# Fitting a minibinder to the molybdopterin synthase catalytic subunit

The target is the catalytic subunit of molybdopterin synthase, an enzyme of molybdenum cofactor biosynthesis. The site spans several strands and the neighboring helices and loops, where aromatic side chains lie among charged ones.

Target sequence: MKKIFLEGAIPSEFIADSIAKHQSKHSIGAHNIFLGQVRADEVDGKKVSAIEFTAYEEMALEKAHEIREAAFEKFDLTCLHIYHSLGNVAVGGVCIFVFVSAPRRKQVYEATEWLVNQVKTEVPIFGKEIFENEESQWKVNS

The starting design, a helical minibinder of 63 residues: SQEERFDRLIDEVLRENGIEPDSFTGKGYAWILKLAARANPGLPDDELKALIREVLKQAMRYK

Predicted complex (target, then binder):
Amino acid sequence: MKKIFLEGAIPSEFIADSIAKHQSKHSIGAHNIFLGQVRADEVDGKKVSAIEFTAYEEMALEKAHEIREAAFEKFDLTCLHIYHSLGNVAVGGVCIFVFVSAPRRKQVYEATEWLVNQVKTEVPIFGKEIFENEESQWKVNS
Amino acid sequence: SQEERFDRLIDEVLRENGIEPDSFTGKGYAWILKLAARANPGLPDDELKALIREVLKQAMRYK
């Protein structure tokens, strides 16, 4: 089963290493990468400083596997990787990293959009917003 | 039991929001809601249900 969870913010080095690992795959003509970042939102005058991520890990891994299988069925992909943070990620930190490779660019654009939407809507990952100088509370869209 | 109490209140709140407790989506939300309920076992049912509603509202917004 593919690993999808990393503790803390996803380091830039991890992303660079992922790109480098695909250089030996000479049938690839395009990569596409989506990075989600923790925003400095304000809610009722309180400023977000971090998000604490939790996941129902067994169900999340099962659903992520289903999403991967579906993506390979729908698109002509060479490689597909999905990563999401667990634990505390400060504002500015990368919390989701989706990396898609295919022979041509149209497939990677379409697949990346579909994958990010599926992960965001279907995988049981939850974020609790932490505010400056206060207790954490569950994430609220603003 | 305490767990049965949590499950009943969570199922009620999920249904209030059009989420079937037995669905995949419902099971995911129930999991995080039960963590919140277990952190607050001493609340009366009405207050616990209000907490569950607030946590669900926030959890749904990430999606």
């Amino acid at each position: 089963m593919k690993k999808i969870f990393l503790e803390g913010a996803i380091p830039s080095e991890f992303i660079a290493d992922s790109i480098a690992k695909h250089q030996s795959k000479h049938s690839i003509g395009a990569h596409n990468i989506f990075l989600g970042q923790v925003r400095a939102d304000e809610v009722d005058g309180k400023k977000v400083s971090a998000i604490e991520f939790t996941a129902y890990e067994e169900m999340a891994l099962e659903k992520a596997h289903e999403i991967r299988e579906a993506a390979f069925e729908k698109f002509d992909l060479t490689c597909l990787h999905i990563y999401h943070s667990l634990g505390n990620v400060a504002v500015g930190g990368v919390c989701i990293f989706v990396f898609v490779s295919a022979p041509r660019r149209k497939q990677v654009y379409e697949a990346t959009e579909w994958l990010v939407n599926q992960v965001k809507t279907e995988v049981p990952i939850f974020g609790k917003e932490i505010f400056e100088n206060e207790e954490s509370q569950w994430k609220v869209n603003s | 039991s305490q767990e049965e109490r949590f499950d009943r209140l969570i199922d009620e709140v999920l249904r209030e929001n059009g989420i079937e407790p037995d669905s995949f989506t419902g099971k995911g939300y129930a999991w995080i809601l039960k963590l919140a309920a277990r952190a607050n076992p001493g609340l009366p049912d009405d207050e616990l249900k209000a907490l569950i509603r607030e946590v669900l509202k926030q959890a749904m917004r990430y999606k």

All structures and outcomes here are computed predictions, and real binding may differ. Each variant is made from the best design so far, called the template, and is compared with it.

## The second and third helices and the tail

What happens when the binder takes Trp31Leu/Val55His? The modelled interaction gets much weaker. In the template, Trp31 on the second helix lies against target Thr54, Ala55, Tyr56 and Phe126, while Val55 on the third meets target Trp138. Leucine probably cannot cover the same surface as an indole ring, but the variant cannot be placed reliably, and the more polar histidine may also contribute.

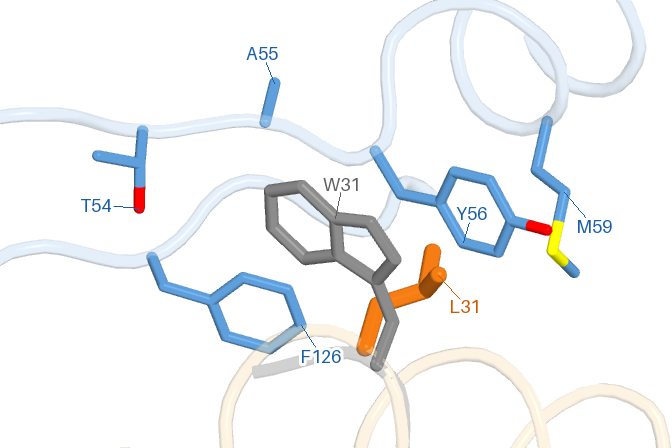
Trp31Leu laid onto the template's pose near target Thr54, Tyr56 and Phe126, with the old side chain gray, the new one orange and target residues blue. Only one of the repeated predictions is pictured each time, with dashes for its possible hydrogen bonds; the description keeps to bonds found in a majority of the models.

How does Phe24Val/Arg61Val fare? It ranks worse. Binder Phe24, early in the second helix, rests on target Met59, Lys63 and Pro124, whereas binder Arg61 has no steady partner. The variant's binding position is uncertain, but a likely explanation is that valine, although hydrophobic, lacks the reach of the phenyl ring.

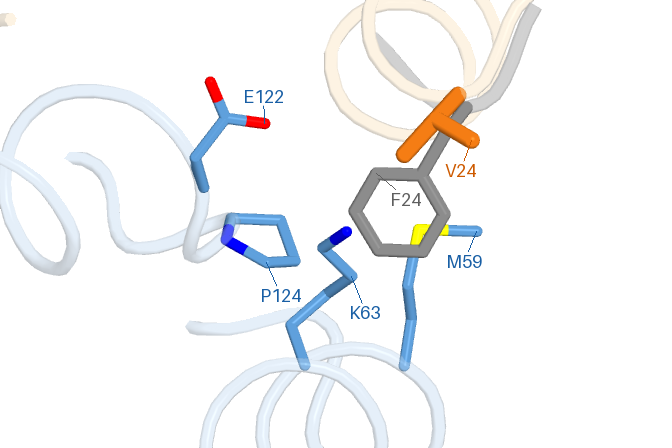
Phe24Val beside target Met59, Lys63, Glu122 and Pro124.

What about Ile32Lys/Ala59Tyr? This pair is expected to reduce affinity. Binder Ile32 sits against target Phe126 and Trp138, and Ala59, on the third helix, just grazes that same phenylalanine. Lysine brings a charge into a hydrophobic contact and tyrosine adds bulk. With no dependable model of the complex, this variant alone cannot separate the two effects.

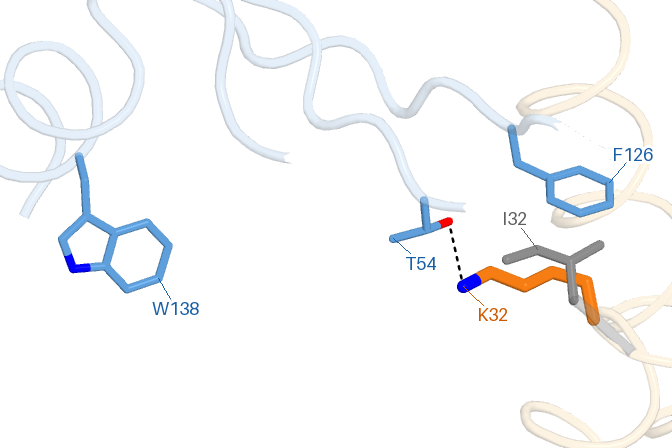
Ile32Lys with target Thr54, Phe126 and Trp138.

How does the second helix respond to Lys27Met/Gly28Lys? The modelled interface deteriorates. Binder Lys27 leans on target Met59, while Gly28 lies just within reach of target Tyr56, Met59, Pro124 and Phe126. No clear docking emerges for the variant. Glycine may allow a close approach that a long side chain would obstruct.

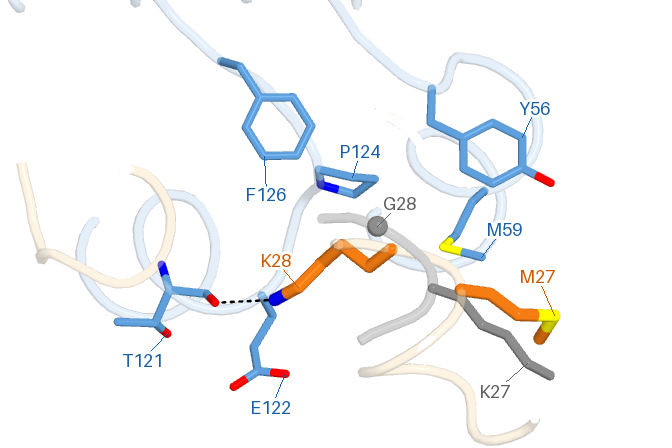
Lys27Met/Gly28Lys near target Tyr56, Met59, Pro124 and Phe126.

Where does Gly28Tyr/Trp31Met rank? Far worse than the template. It puts a large ring where the binder had no side chain, and swaps the flat indole over target Thr54, Ala55, Tyr56 and Phe126 for a slender, flexible chain. Crowding and lost packing are both plausible, though the new arrangement is unresolved.

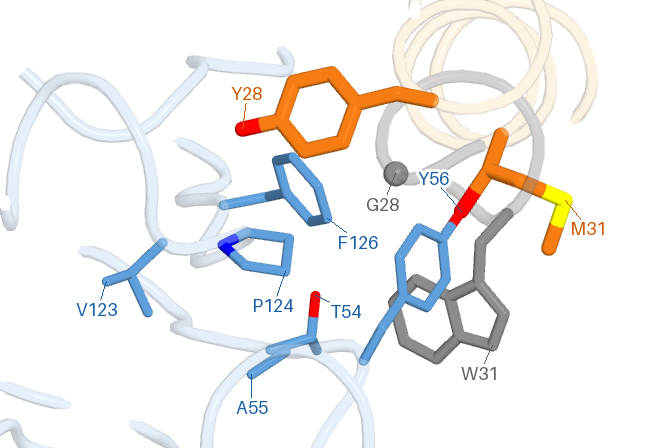
Gly28Tyr/Trp31Met beside target Thr54, Tyr56, Pro124 and Phe126.

What follows from Ile32Val/Lys63Tyr in the binder? The calculation disfavors it. The binder's last residue, Lys63, hydrogen bonds to the backbone of target Val123, a job that suits an amino group on a flexible arm. Tyrosine may not reproduce that geometry, and valine offers less surface to target Phe126 and Trp138. The variant finds no convincing fit.

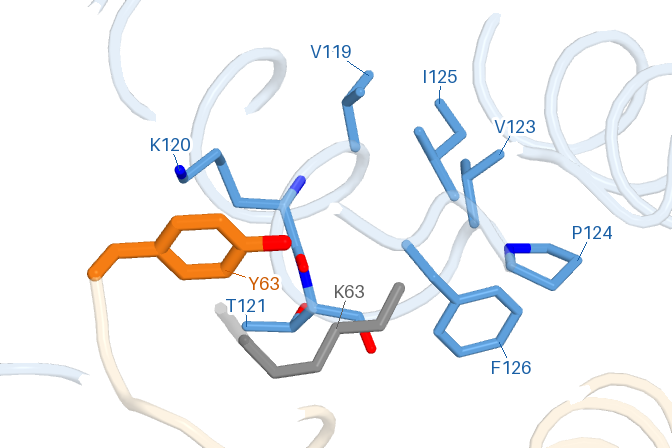
Binder Lys63Tyr laid onto the template's pose near target Lys120, Val123 and Ile125.

## The third helix and the target's strands

Does Val55Asn/Arg61Asn make a difference? The ranking is about the same. Binder position 55 gives up its contact with target Trp138, and Asn61 brushes target Glu129, where arginine had no lasting contact. Unless the changes offset each other, Val55 appears to contribute little. The template stays as it is.

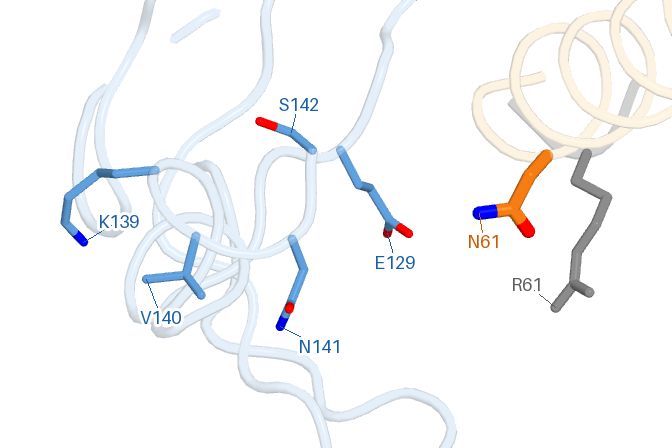
Arg61Asn near target Glu129, Lys139 and Asn141.

What would Ala59Pro/Tyr62Arg do? It is expected to reduce affinity sharply. Binder Tyr62 sets its ring against target Phe53 and hydrogen bonds to target His84, a combination arginine is unlikely to match. Proline, lacking a backbone amide hydrogen, could also distort the third helix beside target Phe126. Both remain inferences, since the variant has no settled position.

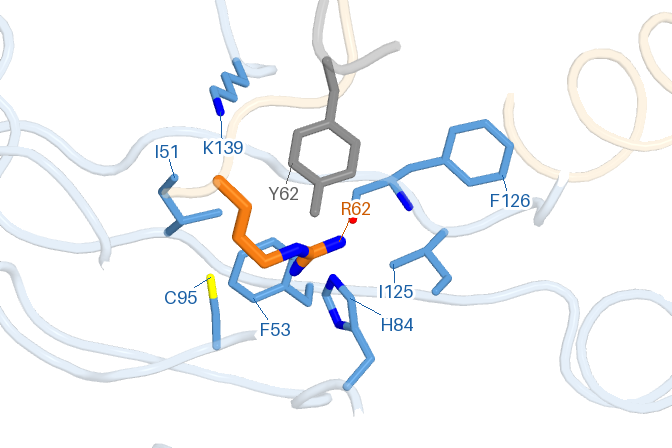
Tyr62Arg laid onto the template's pose among target Ile51, Phe53, His84 and Cys95.

And Gln58Val/Tyr62Ile? The modelled interaction gets weaker. In the template, these binder residues meet target Trp138 and Phe53 respectively, but the variant's contacts are uncertain. Isoleucine has no hydroxyl to offer target His84, and both replacements branch close to the backbone, which may suit this helix end poorly.

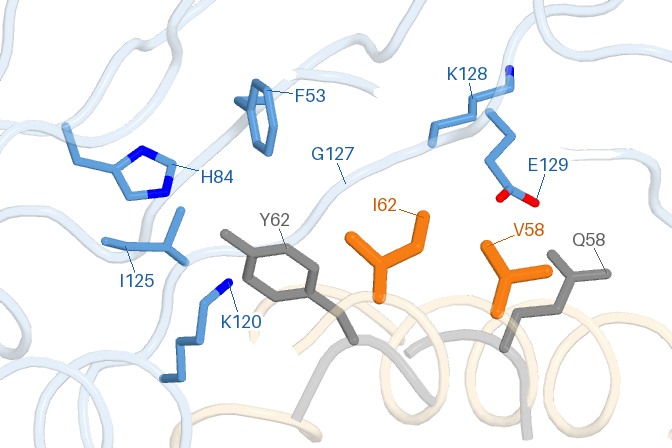
Gln58Val/Tyr62Ile with target Phe53, His84, Gly127 and Lys128.

## Around the edges of the site

How does Phe24Met/Gln58Phe compare with the template? It is disfavored by the calculation. Methionine may fill the space by target Met59, Lys63 and Pro124 less snugly than a rigid ring, or phenylalanine may sit awkwardly where glutamine met target Trp138. No trustworthy placement is available to decide between these readings.

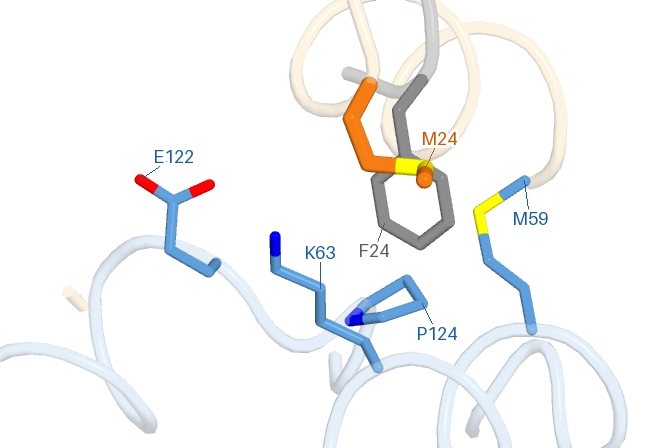
Phe24Met beside target Met59, Lys63, Glu122 and Pro124.

What comes of Glu20Asp/Thr25Val? The modelled interface improves, and this variant becomes the template. Binder position 20, in a loop, has no steady target contact before or after. On the second helix, Val25 now rests against target Glu122, which threonine did not hold, while binder Lys27 loosens from target Met59. Valine may suit the carbon portion of the glutamate, but the changes are not tested apart.

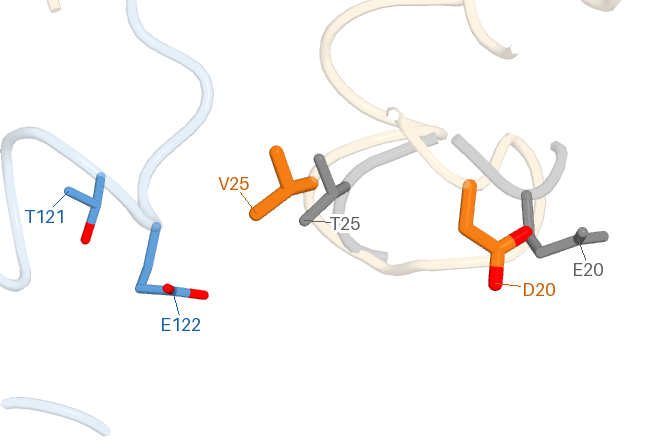
Glu20Asp/Thr25Val with target Thr121 and Glu122.

Which way does Ala36Glu/Ala59Tyr go? It is expected to enhance affinity, and both changes are carried forward. Where alanine only skimmed the target, Tyr59 lies along target Phe126, Gly127 and Lys128. Binder Glu36 gains a light contact with that lysine, whose charge complements its own. Ala59Tyr ranked worse alongside Ile32Lys, which now casts suspicion on Lys32, although the template has also changed.

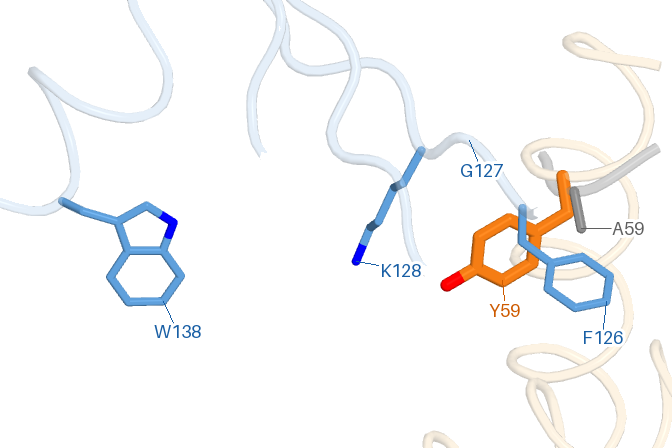
Ala59Tyr beside target Phe126, Gly127, Lys128 and Trp138.

## The binder's tail and the surface around target Phe126

What is the effect of Tyr62Trp/Lys63Gln? The variant ranks worse. In the current template, binder Tyr62 hydrogen bonds to target His84 and, through backbone, to target Lys120, while binder Lys63 bonds to the backbone of target Lys120, Val123 and Ile125. Tryptophan keeps target Phe53 and Gly127 and adds Ile51 and Cys95, but glutamine only brushes Lys120, and those hydrogen bonds disappear. The new packing apparently cannot make up for them.

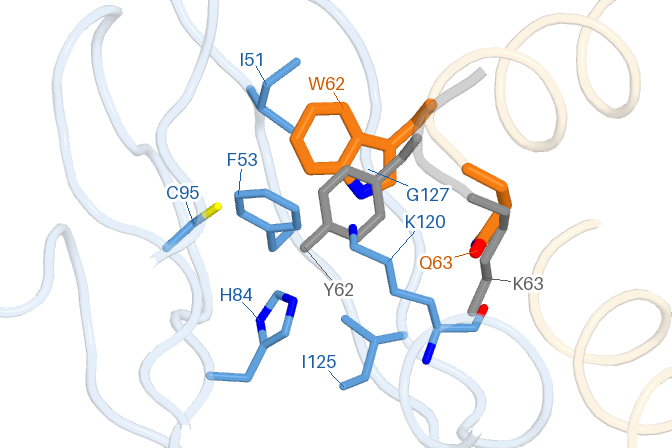
Tyr62Trp/Lys63Gln among target Ile51, Phe53, His84, Cys95 and Lys120.

How is Tyr59Glu/Lys63Tyr received? The calculation strongly disfavors it. The binder loses both the ring along target Phe126 to Lys128 and the amino group suited to the target's backbone carbonyls. No reliable complex is predicted, and either loss could be responsible.

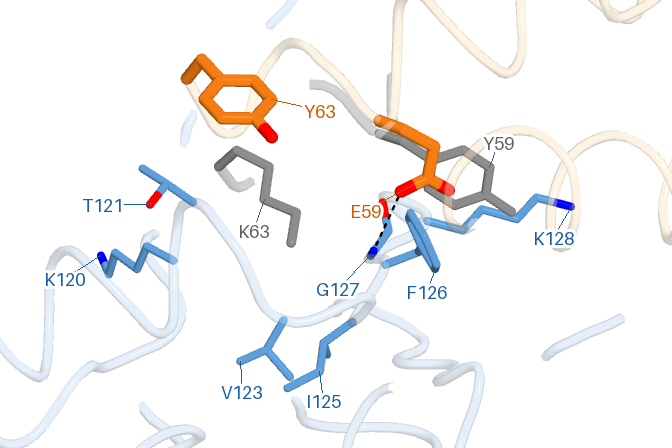
Tyr59Glu/Lys63Tyr near target Lys120, Val123, Phe126 and Lys128.

What happens with Lys27Tyr/Trp31His? The modelled interface deteriorates badly. Binder Lys27 by now hardly reaches target Met59, whereas Trp31 still spans target Thr54, Ala55, Tyr56 and Phe126. Histidine is aromatic but smaller and more polar, so it probably covers this patch poorly. With the docking undefined, interference from the new tyrosine cannot be excluded.

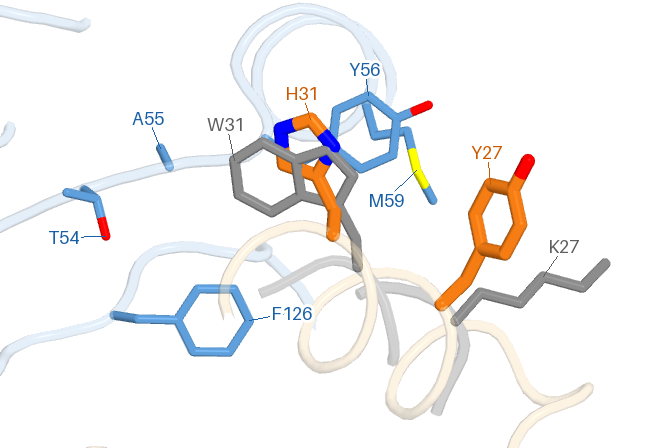
Lys27Tyr/Trp31His with target Thr54, Tyr56, Met59 and Phe126.

And with Tyr29Trp/Val55Leu? The modelled interaction gets much stronger, making this the new template. Binder Trp29 lies against target Phe126, as tyrosine did. Leu55 lightly touches target Lys128, where valine no longer had a steady partner, and binder Lys63 gains packing against target Phe126. A broader ring and a helix-friendly leucine may seat the binder better, but these modest contact differences do not fully explain so large a gain.

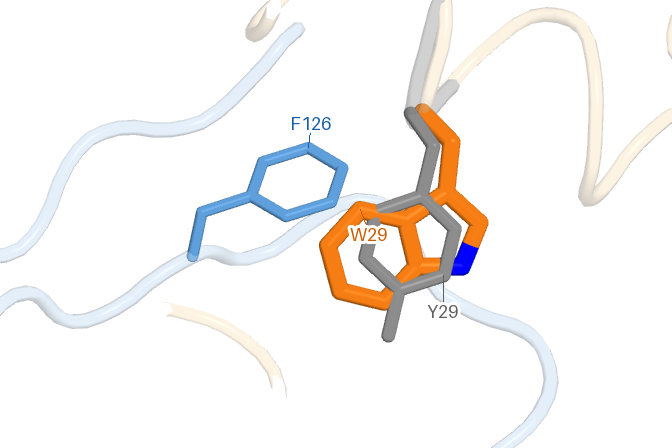
Tyr29Trp beside target Phe126.

What should we expect of Ile32Glu/Lys63Arg? It ranks far worse. Binder Ile32 now nestles against target Thr54 and Phe126, where burying a carboxylate would probably be costly. Arginine keeps the tail's positive charge, yet its wide, flat tip may not fit the backbone groups that lysine reaches. The prediction leaves the variant's orientation in doubt.

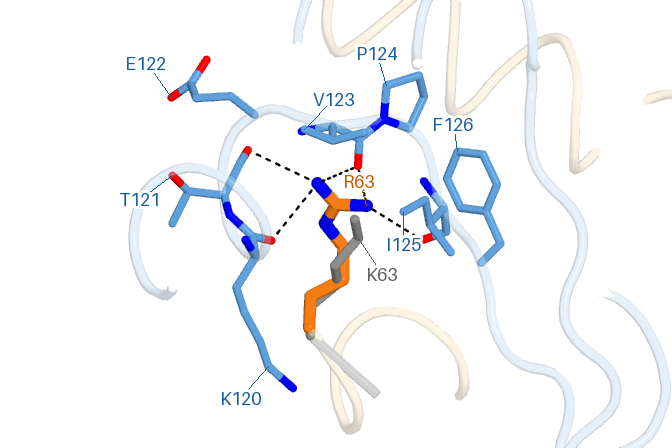
Binder Lys63Arg near target Lys120, Val123, Ile125 and Phe126.

Where does Trp31Asn/Lys63Phe leave the design? A large reduction in affinity is expected. Small, polar asparagine seems a poor substitute for the indole over target Tyr56 and Phe126, and a phenylalanine side chain cannot hydrogen bond to the target backbone as lysine does. The variant has no credible docked position.

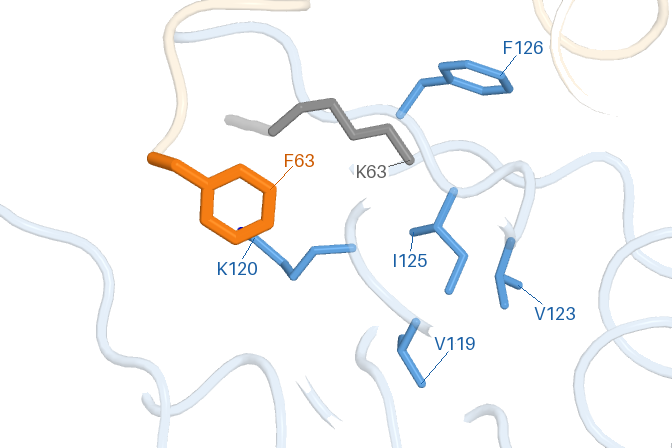
Binder Lys63Phe laid onto the template's pose beside target Lys120, Val123, Ile125 and Phe126.

What does Val25Thr/Glu47Lys bring? The modelled interaction is essentially unchanged, and the template is kept. Threonine, similar in shape to valine, holds the contact with target Glu122, while binder position 47 on the third helix has no steady partner either way. The earlier gain from Glu20Asp/Thr25Val therefore cannot simply be credited to valine's hydrophobicity.

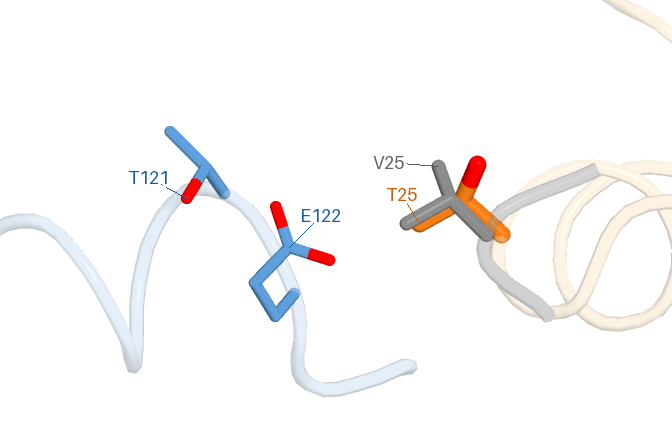
Val25Thr with target Thr121 and Glu122.

## The whole interface

The best design carries Glu20Asp/Thr25Val/Tyr29Trp/Ala36Glu/Val55Leu/Ala59Tyr. It ranks far better than the starting design, and its interface is predicted with confidence.

Final sequence: SQEERFDRLIDEVLRENGIDPDSFVGKGWAWILKLEARANPGLPDDELKALIRELLKQYMRYK

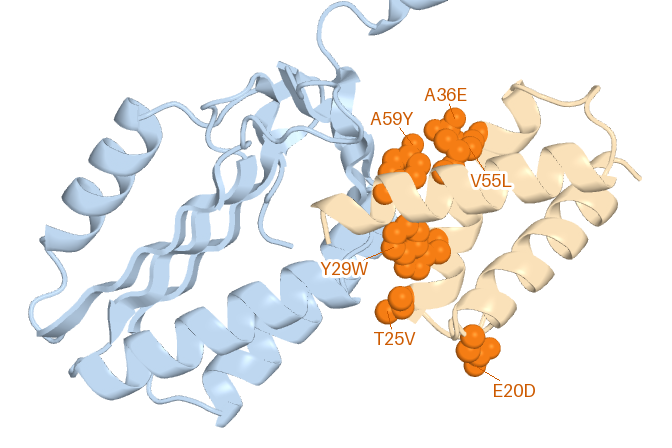
The final complex, with the target pale blue, the binder pale orange and the side chains that differ from the start as orange spheres.

What, then, does this target want from a binder? The predictions favor surrounding target Phe126 with large aromatic and hydrophobic side chains, here Trp29, Trp31, Ile32 and Tyr59. Beside them, a ring at binder position 24 covers target Met59, Lys63 and Pro124, and either valine or threonine at 25 meets target Glu122.

At the tail, they favor side chains that both pack and hydrogen bond: binder Tyr62 against target Phe53 and His84, and binder Lys63 reaching the backbone of target Lys120, Val123 and Ile125. Complementary charges complete the final model, with salt bridges from binder Glu36 to target Lys128 and from binder Arg61 to target Asp41 and Glu129, although an early variant loses Arg61 without evident cost.

The calculation disfavors variants that shrink binder Trp31 or Phe24, put a charge at 32, add bulk at Gly28, place proline in the third helix, or replace Tyr62 or Lys63. Because the changes come in pairs, these preferences are inferences, best supported at Trp31 and Lys63, where quite different replacements all accompany a worse ranking.